Engineer: The target is a bacterial dihydrofolate reductase: MRDLVYHVAVSLDGFIAGRNGDASMFPDGDHAEAYLAQLKDYDTVIMGRRTYEYGYSFGLEPGQRAYPHMRHVVMSTSLRLPGDAVEVWNGDAADRVEALKRDTGTPIYLCGGGTLAGALHQNGLIDRMVLKICPLTLGEGVPLLAGAMDATRWRLSGQVTYASGVIEAHYLAA

The starting binder is a nanobody: QVQLQESGGGLVQPGGSLRLSCAASGTGLNILRVGWYRQAPGKERELVASIRLWRGDKYAESVEGRFTISRDNVKNTLYLQMNSLKPEDTAMYYCRDVFENSWGQGTQVTVSS

Modelled complex:
Amino acid sequence: MRDLVYHVAVSLDGFIAGRNGDASMFPDGDHAEAYLAQLKDYDTVIMGRRTYEYGYSFGLEPGQRAYPHMRHVVMSTSLRLPGDAVEVWNGDAADRVEALKRDTGTPIYLCGGGTLAGALHQNGLIDRMVLKICPLTLGEGVPLLAGAMDATRWRLSGQVTYASGVIEAHYLAA
Amino acid sequence: QVQLQESGGGLVQPGGSLRLSCAASGTGLNILRVGWYRQAPGKERELVASIRLWRGDKYAESVEGRFTISRDNVKNTLYLQMNSLKPEDTAMYYCRDVFENSWGQGTQVTVSS
């Protein structure tokens, strides 16, 4: 089965975005170029509607792929997009993702946001976290994993420290 | 594979304006990260401006407020509008698709009286 990899920047205090989903305060640097290279390892990306629509502020057009080489799946009951380049899936995210994990391919990139990631985590579907731990505190915002959940252990499998001050940490489901 | 070709450089007086263009062919410009870099004689290549998905446009401090990066998705062209040009802006300017790690051949900008 394909791994589902939650690959995201996170503040020291556990947020992936600030108020209203604003991520502009997260640092740039050598870690950002490394991330772009790492994206080549994924053939499929899954995200929530708010994550996809956040891209509109940065020139993403409705129906356009954010990562041109990847299959795009947006989880939403109501989003409608032109064309066939981006798939919109309604229904239970866990059931749909479980089916996708049975297909052949590379690891699946879970791009965000906290609500979708929380739901998938609650169903035991996230196999790996790749966290870009950024040297800032937000105080509030979109949590890394939203929703009620039991305490869950993760095993550190690797780490990289960047000149930018970002620590990239790799965790496996224990 | 993307192929990048810059144009629009030239000689201009201090305070003048130029607009650089970078035409992309092949796979076209990606939306993730594209930008303009410059290299002055005897110096290392530096970022001038970039368009970044999720992060907003970025400018070097030395050009903030004077230069504007933009793109035309229909023409697959990246632009750099350069206003209030200074002698220190003299450099070879390069277009880069950061995701593909592809560079153009460059266009020379010379600011002198």
């Amino acid at each position: 089965m394909r791994d589902l990899v939650y690959h995201v920047a996170v503040s020291l205090d556990g947020f992936i975005a600030g108020r209203n989903g604003d991520a502009s305060m997260f640092p740039d640097g050598d870690h950002a170029e490394a991330y772009l290279a790492q994206l080549k390892d994924y053939d499929t990306v899954i995200m929530g509607r708010r994550t996809y629509e956040y891209g509109y502020s940065f020139g993403l057009e409705p129906g356009q792929r954010a990562y041109p080489h990847m299959r795009h799946v947006v989880m939403s009951t109501s989003l409608r997009l032109p064309g066939d380049a981006v798939e919109v899936w309604n229904g239970d995210a866990a059931d749909r993702v479980e089916a996708l994990k049975r297909d052949t391919g590379t690891p699946i990139y879970l791009c965000g946001g906290g609500t979708l990631a929380g739901a998938l985590h609650q169903n035991g579907l996230i196999d790996r976290m790749v966290l870009k731990i950024c040297p800032l505190t937000l105080g509030e915002g979109v949590p890394l994993l939203a929703g009620a959940m039991d305490a869950t252990r993760w095993r550190l499998s690797g780490q990289v420290t960047y000149a930018s001050g970002v620590i990239e940490a790799h965790y496996l489901a224990a | 594979q993307v192929q990048l070709q810059e144009s629009g450089g030239g000689l201009v007086q201090p305070g003048g304006s130029l607009r650089l263009s970078c035409a992309a062919s092949g796979t076209g410009l990606n939306i993730l990260r594209v930008g303009w870099y410059r290299q002055a004689p005897g110096k290392e290549r530096e970022l001038v401006a970039s368009i970044r998905l999720w992060r907003g446009d970025k400018y070097a401090e030395s050009v903030e407020g004077r230069f504007t990066i933009s793109r035309d998705n229909v023409k697959n062209t990246l632009y750099l509008q350069m206003n209030s040009l200074k002698p220190e802006d003299t450099a070879m300017y390069y277009c880069r698709d950061v995701f593909e790690n592809s560079w153009g051949q460059g266009t020379q900008v010379t600011v002198s009286s």

How does it sit?

Analyst: All structures and binding effects described here are computed predictions, not laboratory measurements. Numbering runs sequentially along each chain. The binder's Arg33, Arg52 and Lys58 form salt bridges with target Asp28. Its Trp54 nestles among target Thr51, Tyr54, Gly55 and Tyr67, while its Leu32, Val98 and Phe99 gather around target Leu36.

Engineer: In CDR1, Leu32 rests against target Leu36 and Tyr67. What does Leu32Arg do?

Analyst: It is predicted to impair binding severely. No reliable pose emerges, but a charge probably suits this hydrophobic patch poorly.

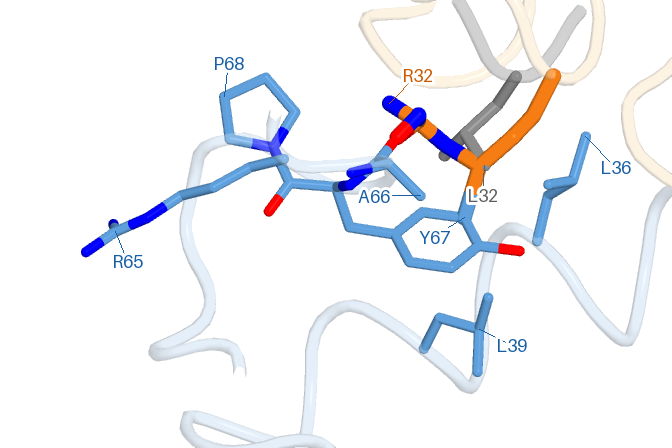
Leu32Arg, with the old side chain gray, the new one orange, and target residues including Leu36 and Tyr67 blue. Throughout, dashed lines are the polar contacts of just the one model drawn; the text goes by what most predictions agree on, which may be fewer bonds.

Engineer: And Asn30Asp+Gly56Arg? The original residues graze target Pro68 and Phe58, respectively.

Analyst: That candidate underperforms in silico. Its placement is uncertain, and neither mutation can be singled out.

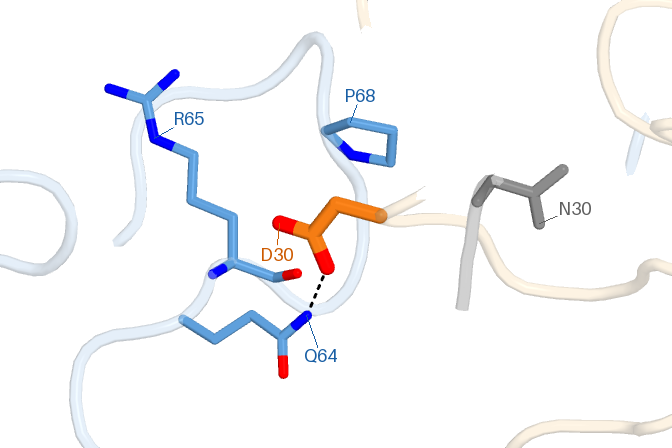
Asn30Asp beside target Gln64, Arg65 and Pro68.

Engineer: Ile31 touches target Leu60 and Ala66. How does Ile31Val fare?

Analyst: It is predicted to be tolerated, without a gain, so Ile31 stays. Valine keeps both contacts, suggesting that isoleucine's extra carbon adds little.

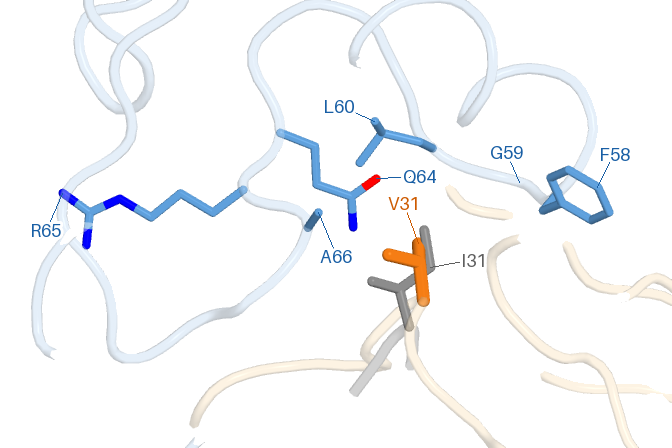
Ile31Val near target Leu60 and Ala66.

Engineer: In CDR3, Val98 leans on target Leu36. What about Val98Ser?

Analyst: This is predicted to improve binding and becomes the working design. Serine only brushes target Glu33 and Leu36, but a small polar group may suit that acidic neighbor. Binder Trp54 gains a backbone hydrogen bond to target Tyr54, and binder Arg55 trades a hydrogen bond to target Pro27 for contact with target Phe26. Binder Leu32 leaves target Leu36.

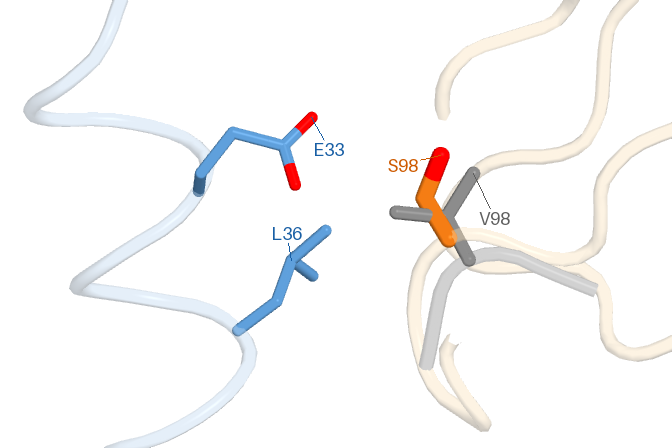
Val98Ser beside target Glu33 and Leu36.

Engineer: Consider Arg96Tyr+Phe99Thr. Arg96 pairs with target Glu33, and Phe99 lies against target Leu36, Leu39, Lys40 and His69.

Analyst: The combination is predicted to be very damaging and gives no dependable pose. Removing a salt bridge, a broad aromatic contact or both could be responsible.

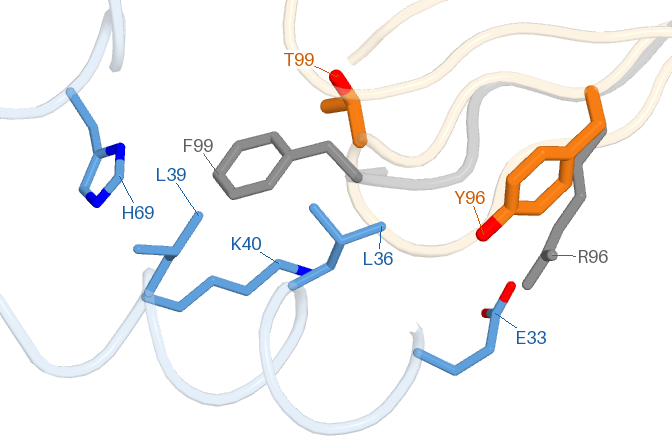
Arg96Tyr+Phe99Thr laid onto the working design's pose, near target Glu33, Leu36, Lys40 and His69.

Engineer: Arg33 bridges to target Asp28 and touches target Leu36. What happens with Arg33Phe?

Analyst: Predicted binding is about unchanged, and Arg33 stays. Phenylalanine loses the salt bridge but still meets target Leu36. A new hydrogen bond from binder Lys58 to the backbone of target Ser24 may partly compensate.

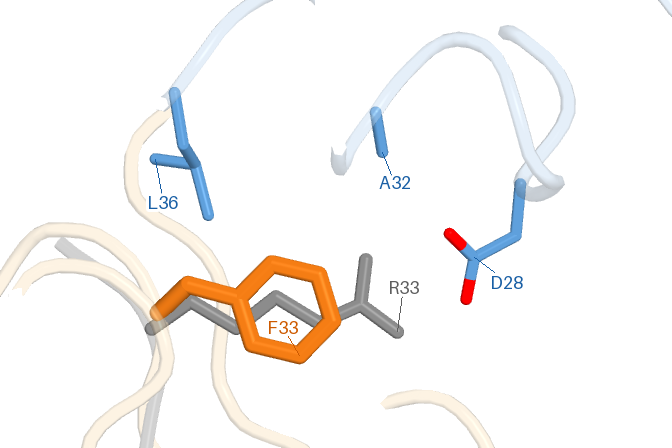
Arg33Phe with target Asp28, Ala32 and Leu36.

Engineer: What of Leu53Thr+Arg96Asp, where leucine contacts target Ala66 and arginine pairs with target Glu33?

Analyst: It underperforms badly in silico, with no trustworthy placement. Aspartate could repel target Glu33, though its effect cannot be separated from the loss of leucine.

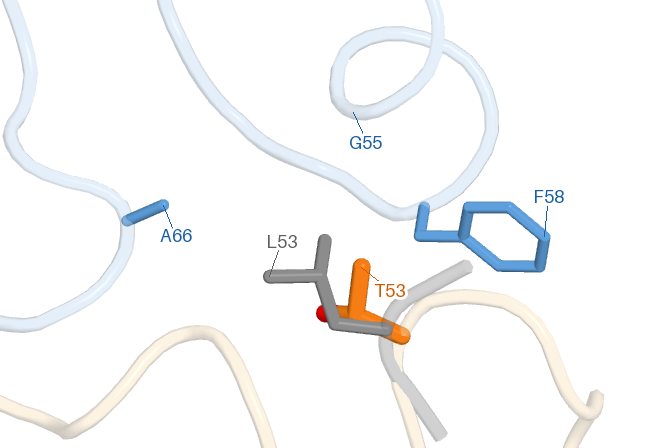
Leu53Thr near target Gly55, Phe58 and Ala66.

Engineer: In CDR2, Lys58 forms a salt bridge with target Asp28. How about Lys58Ala?

Analyst: It is predicted to be advantageous and is carried forward. Alanine hardly reaches target Asp28, and binder Arg52 also loses its bridge there. However, binder Arg33 gains a bridge to target Glu33 and contact with target Ala32, while binder Leu32 returns to target Leu36. Thinning a crowded positive cluster may let the remaining side chains settle better.

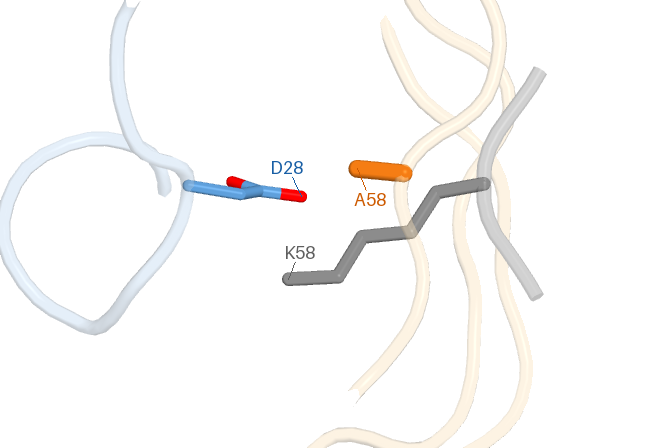
Lys58Ala beside target Asp28.

Engineer: Arg52 now touches target Asp28 and hydrogen-bonds to the target backbone at Ser24 and Phe26. What does Arg52Lys do?

Analyst: It is predicted to impair binding sharply. Lysine gains a salt bridge with target Asp28 but loses both backbone bonds, and binder Ser98 loses a hydrogen bond to target Glu33. Arginine's branched array of donors apparently matters more than charge alone.

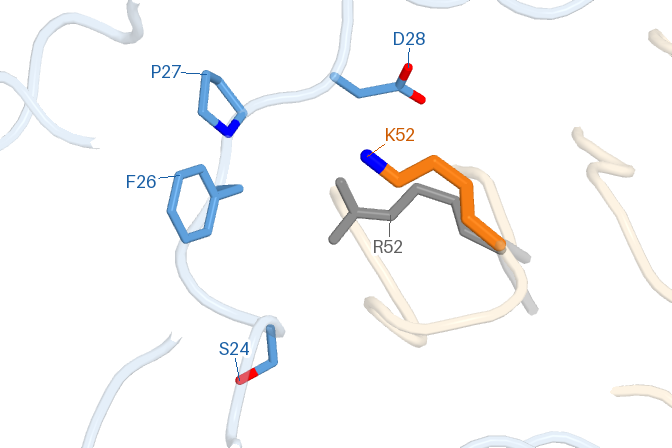
Arg52Lys with target Ser24, Phe26, Pro27 and Asp28.

Engineer: Gly56 just skims target Phe58. And Gly56Ser?

Analyst: In silico, it greatly underperforms. Serine lightly touches target Ser24 and Phe58. Despite some new contacts elsewhere, the binder's framework Tyr37 and Leu47 lose their hold on target Glu33 and Asp28, respectively. The loop may need glycine's backbone freedom.

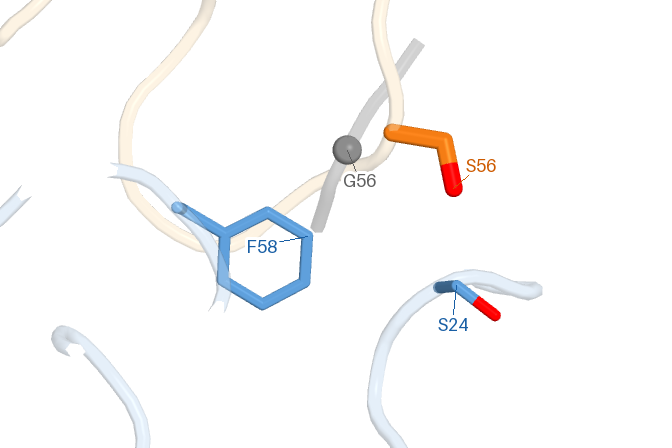
Gly56Ser near target Ser24 and Phe58.

Engineer: Phe99 meets target Leu36, Lys40, Pro68 and His69, with a backbone hydrogen bond to that lysine. What about Phe99Tyr?

Analyst: This candidate outperforms the working design in silico and replaces it. Tyrosine keeps those contacts and adds hydrogen bonds to the backbone and side chain of target His69. Its hydroxyl likely finds polar partners while the ring preserves the fit.

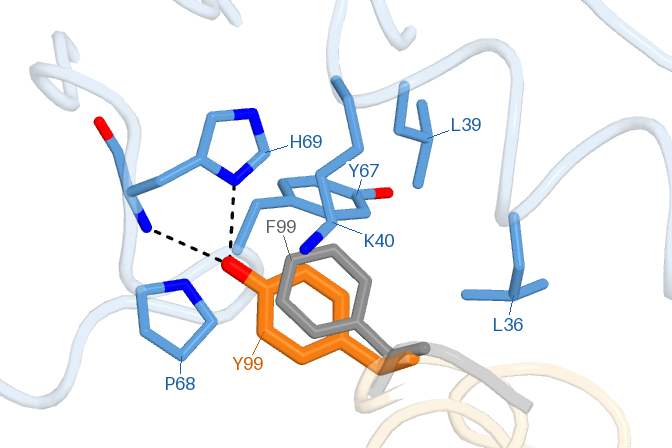
Phe99Tyr among target Leu36, Lys40, Pro68 and His69.

Engineer: Take Asn30Ser+Arg55Phe. Asn30 grazes target Pro68, while Arg55 lies on target Ala23 and Phe26, close to target Lys132.

Analyst: Together they are predicted to improve binding, and both are kept. Ser30 has no lasting target contact. Phe55 retains arginine's packing without placing a positive charge near target Lys132, and binder Trp54 gains contact with target Met47. Relief of repulsion is plausible, but neither mutation can take sole credit.

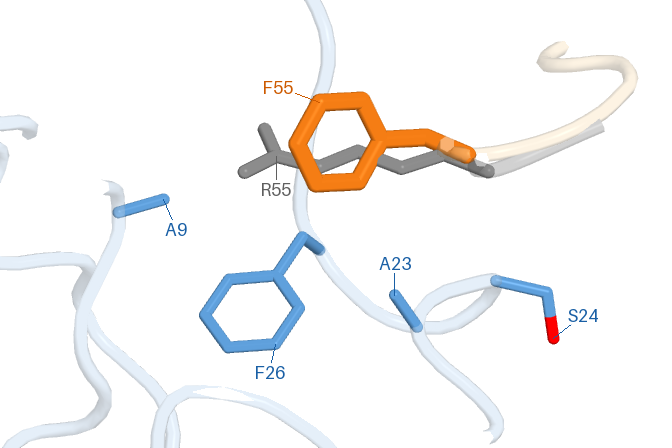
Arg55Phe with target Ala9, Ala23, Ser24 and Phe26.

Engineer: Ala58 scarcely reaches target Asp28. How does Ala58His compare?

Analyst: It performs about equally in silico, so alanine stays. Histidine rests against target Asp28, a contact that seems to bring no net benefit.

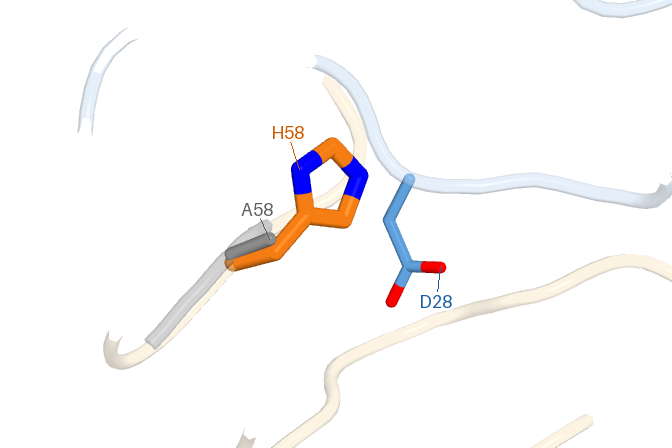
Ala58His beside target Asp28.

Engineer: Leu53 sits against target Phe58 and Ala66. What about Leu53Tyr?

Analyst: It is predicted to be tolerated, with no advantage, and is not kept. Tyrosine additionally reaches target Gly55, but binder Trp54 loses contact with target Met47, Gly55 and Ala66. The neighboring rings may compete for room.

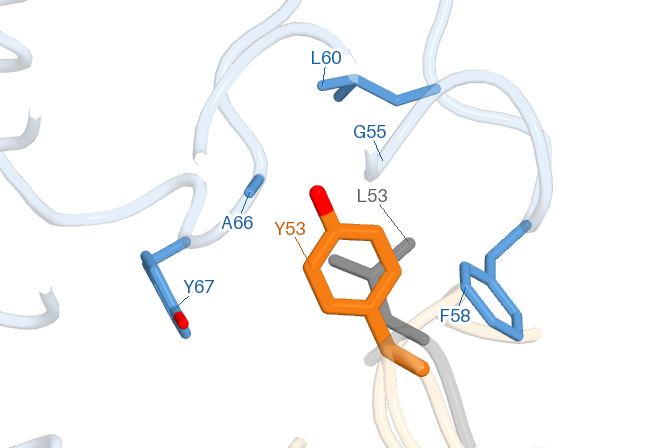
Leu53Tyr near target Gly55, Phe58 and Ala66.

Engineer: And Ile31Val+Ser50Arg? Ile31 brushes the target loop around Leu60 and Ala66, and Ser50 hydrogen-bonds to target Asp28.

Analyst: The pair is predicted to be highly damaging. Valine lies against that loop and arginine bridges to target Asp28 and Glu33, but binder Arg33 loses packing and binder Tyr37 loses its bond to target Glu33. Since Ile31Val alone is neutral in the starting design, crowding by arginine is the likelier cause.

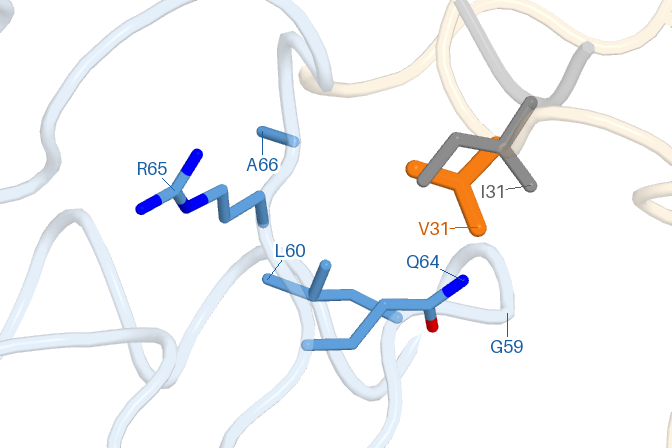
Ile31Val beside target Leu60, Gln64, Arg65 and Ala66.

Engineer: Consider Arg33Leu+Ser98Thr. Arg33 bridges to target Asp28 and Glu33, Ser98 hydrogen-bonds to the same glutamate, and both touch target Leu36.

Analyst: This candidate underperforms by a wide margin in silico. Leucine keeps only target Leu36, and threonine contacts target Glu33 and Leu36 without the hydrogen bond. Lost polar bonds to that glutamate may explain it. Arg33Phe is neutral in an earlier design lacking that bridge, so arginine's value may depend on context.

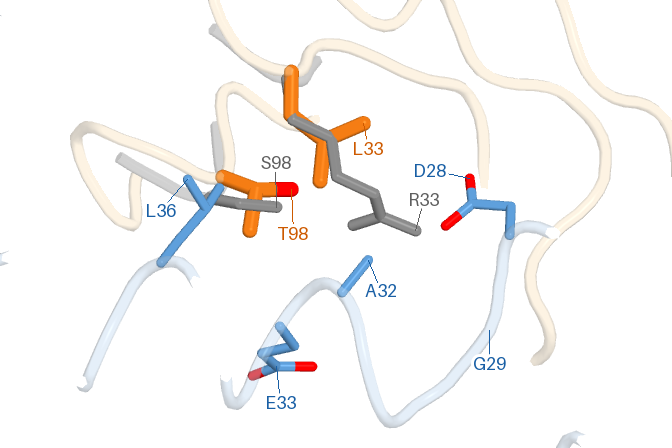
Arg33Leu+Ser98Thr with target Asp28, Ala32, Glu33 and Leu36.

Engineer: What does Leu53His+Ser98Lys do? Leucine contacts target Phe58 and Ala66, and serine contacts target Glu33 and Leu36.

Analyst: It is predicted to impair binding greatly, with no credible pose to explain why. Histidine may be too polar for its patch, or lysine too long for serine's space.

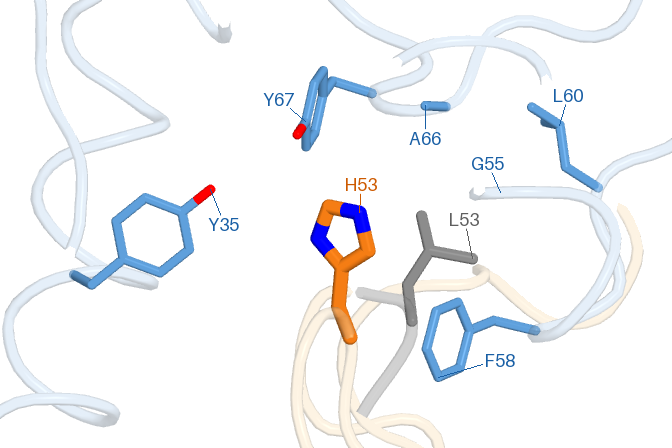
Leu53His near target Gly55, Phe58 and Ala66.

Engineer: Which design comes out best overall?

Analyst: The one carrying Asn30Ser+Arg55Phe+Lys58Ala+Val98Ser+Phe99Tyr. It far outperforms the start in silico, with a confidently modelled interface.

Its sequence is: QVQLQESGGGLVQPGGSLRLSCAASGTGLSILRVGWYRQAPGKERELVASIRLWFGDAYAESVEGRFTISRDNVKNTLYLQMNSLKPEDTAMYYCRDSYENSWGQGTQVTVSS

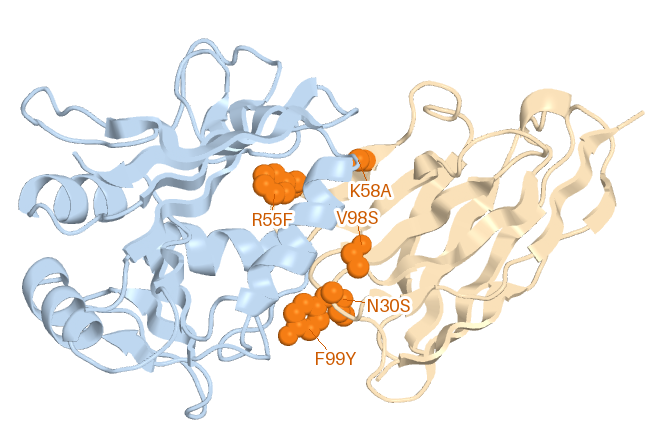
The final complex, with the target pale blue, the binder pale orange and the mutated side chains as orange spheres.

Engineer: So what does this target want from a binder?

Analyst: The predictions favor hydrophobic contacts alongside a closely fitted polar network. On the binder, that means Leu32 against target Leu36 and Tyr67, Trp54 between target Tyr54 and Tyr67, Phe55 against target Phe26, and Tyr99 offering both a ring and a hydroxyl to target His69.

Around target Asp28 and Glu33, they favor binder arginines at 33, 52 and 96, with Arg52 reaching the target backbone. Hydroxyl groups at binder positions 37, 50 and 98 complete the network, and position 58 does better with alanine or histidine than with lysine.

They argue against a charge at binder position 32, replacing its Gly56, shortening its Arg52 to lysine, or crowding more positive residues around the target's acids. An extra salt bridge can come at the expense of contacts that appear to matter more.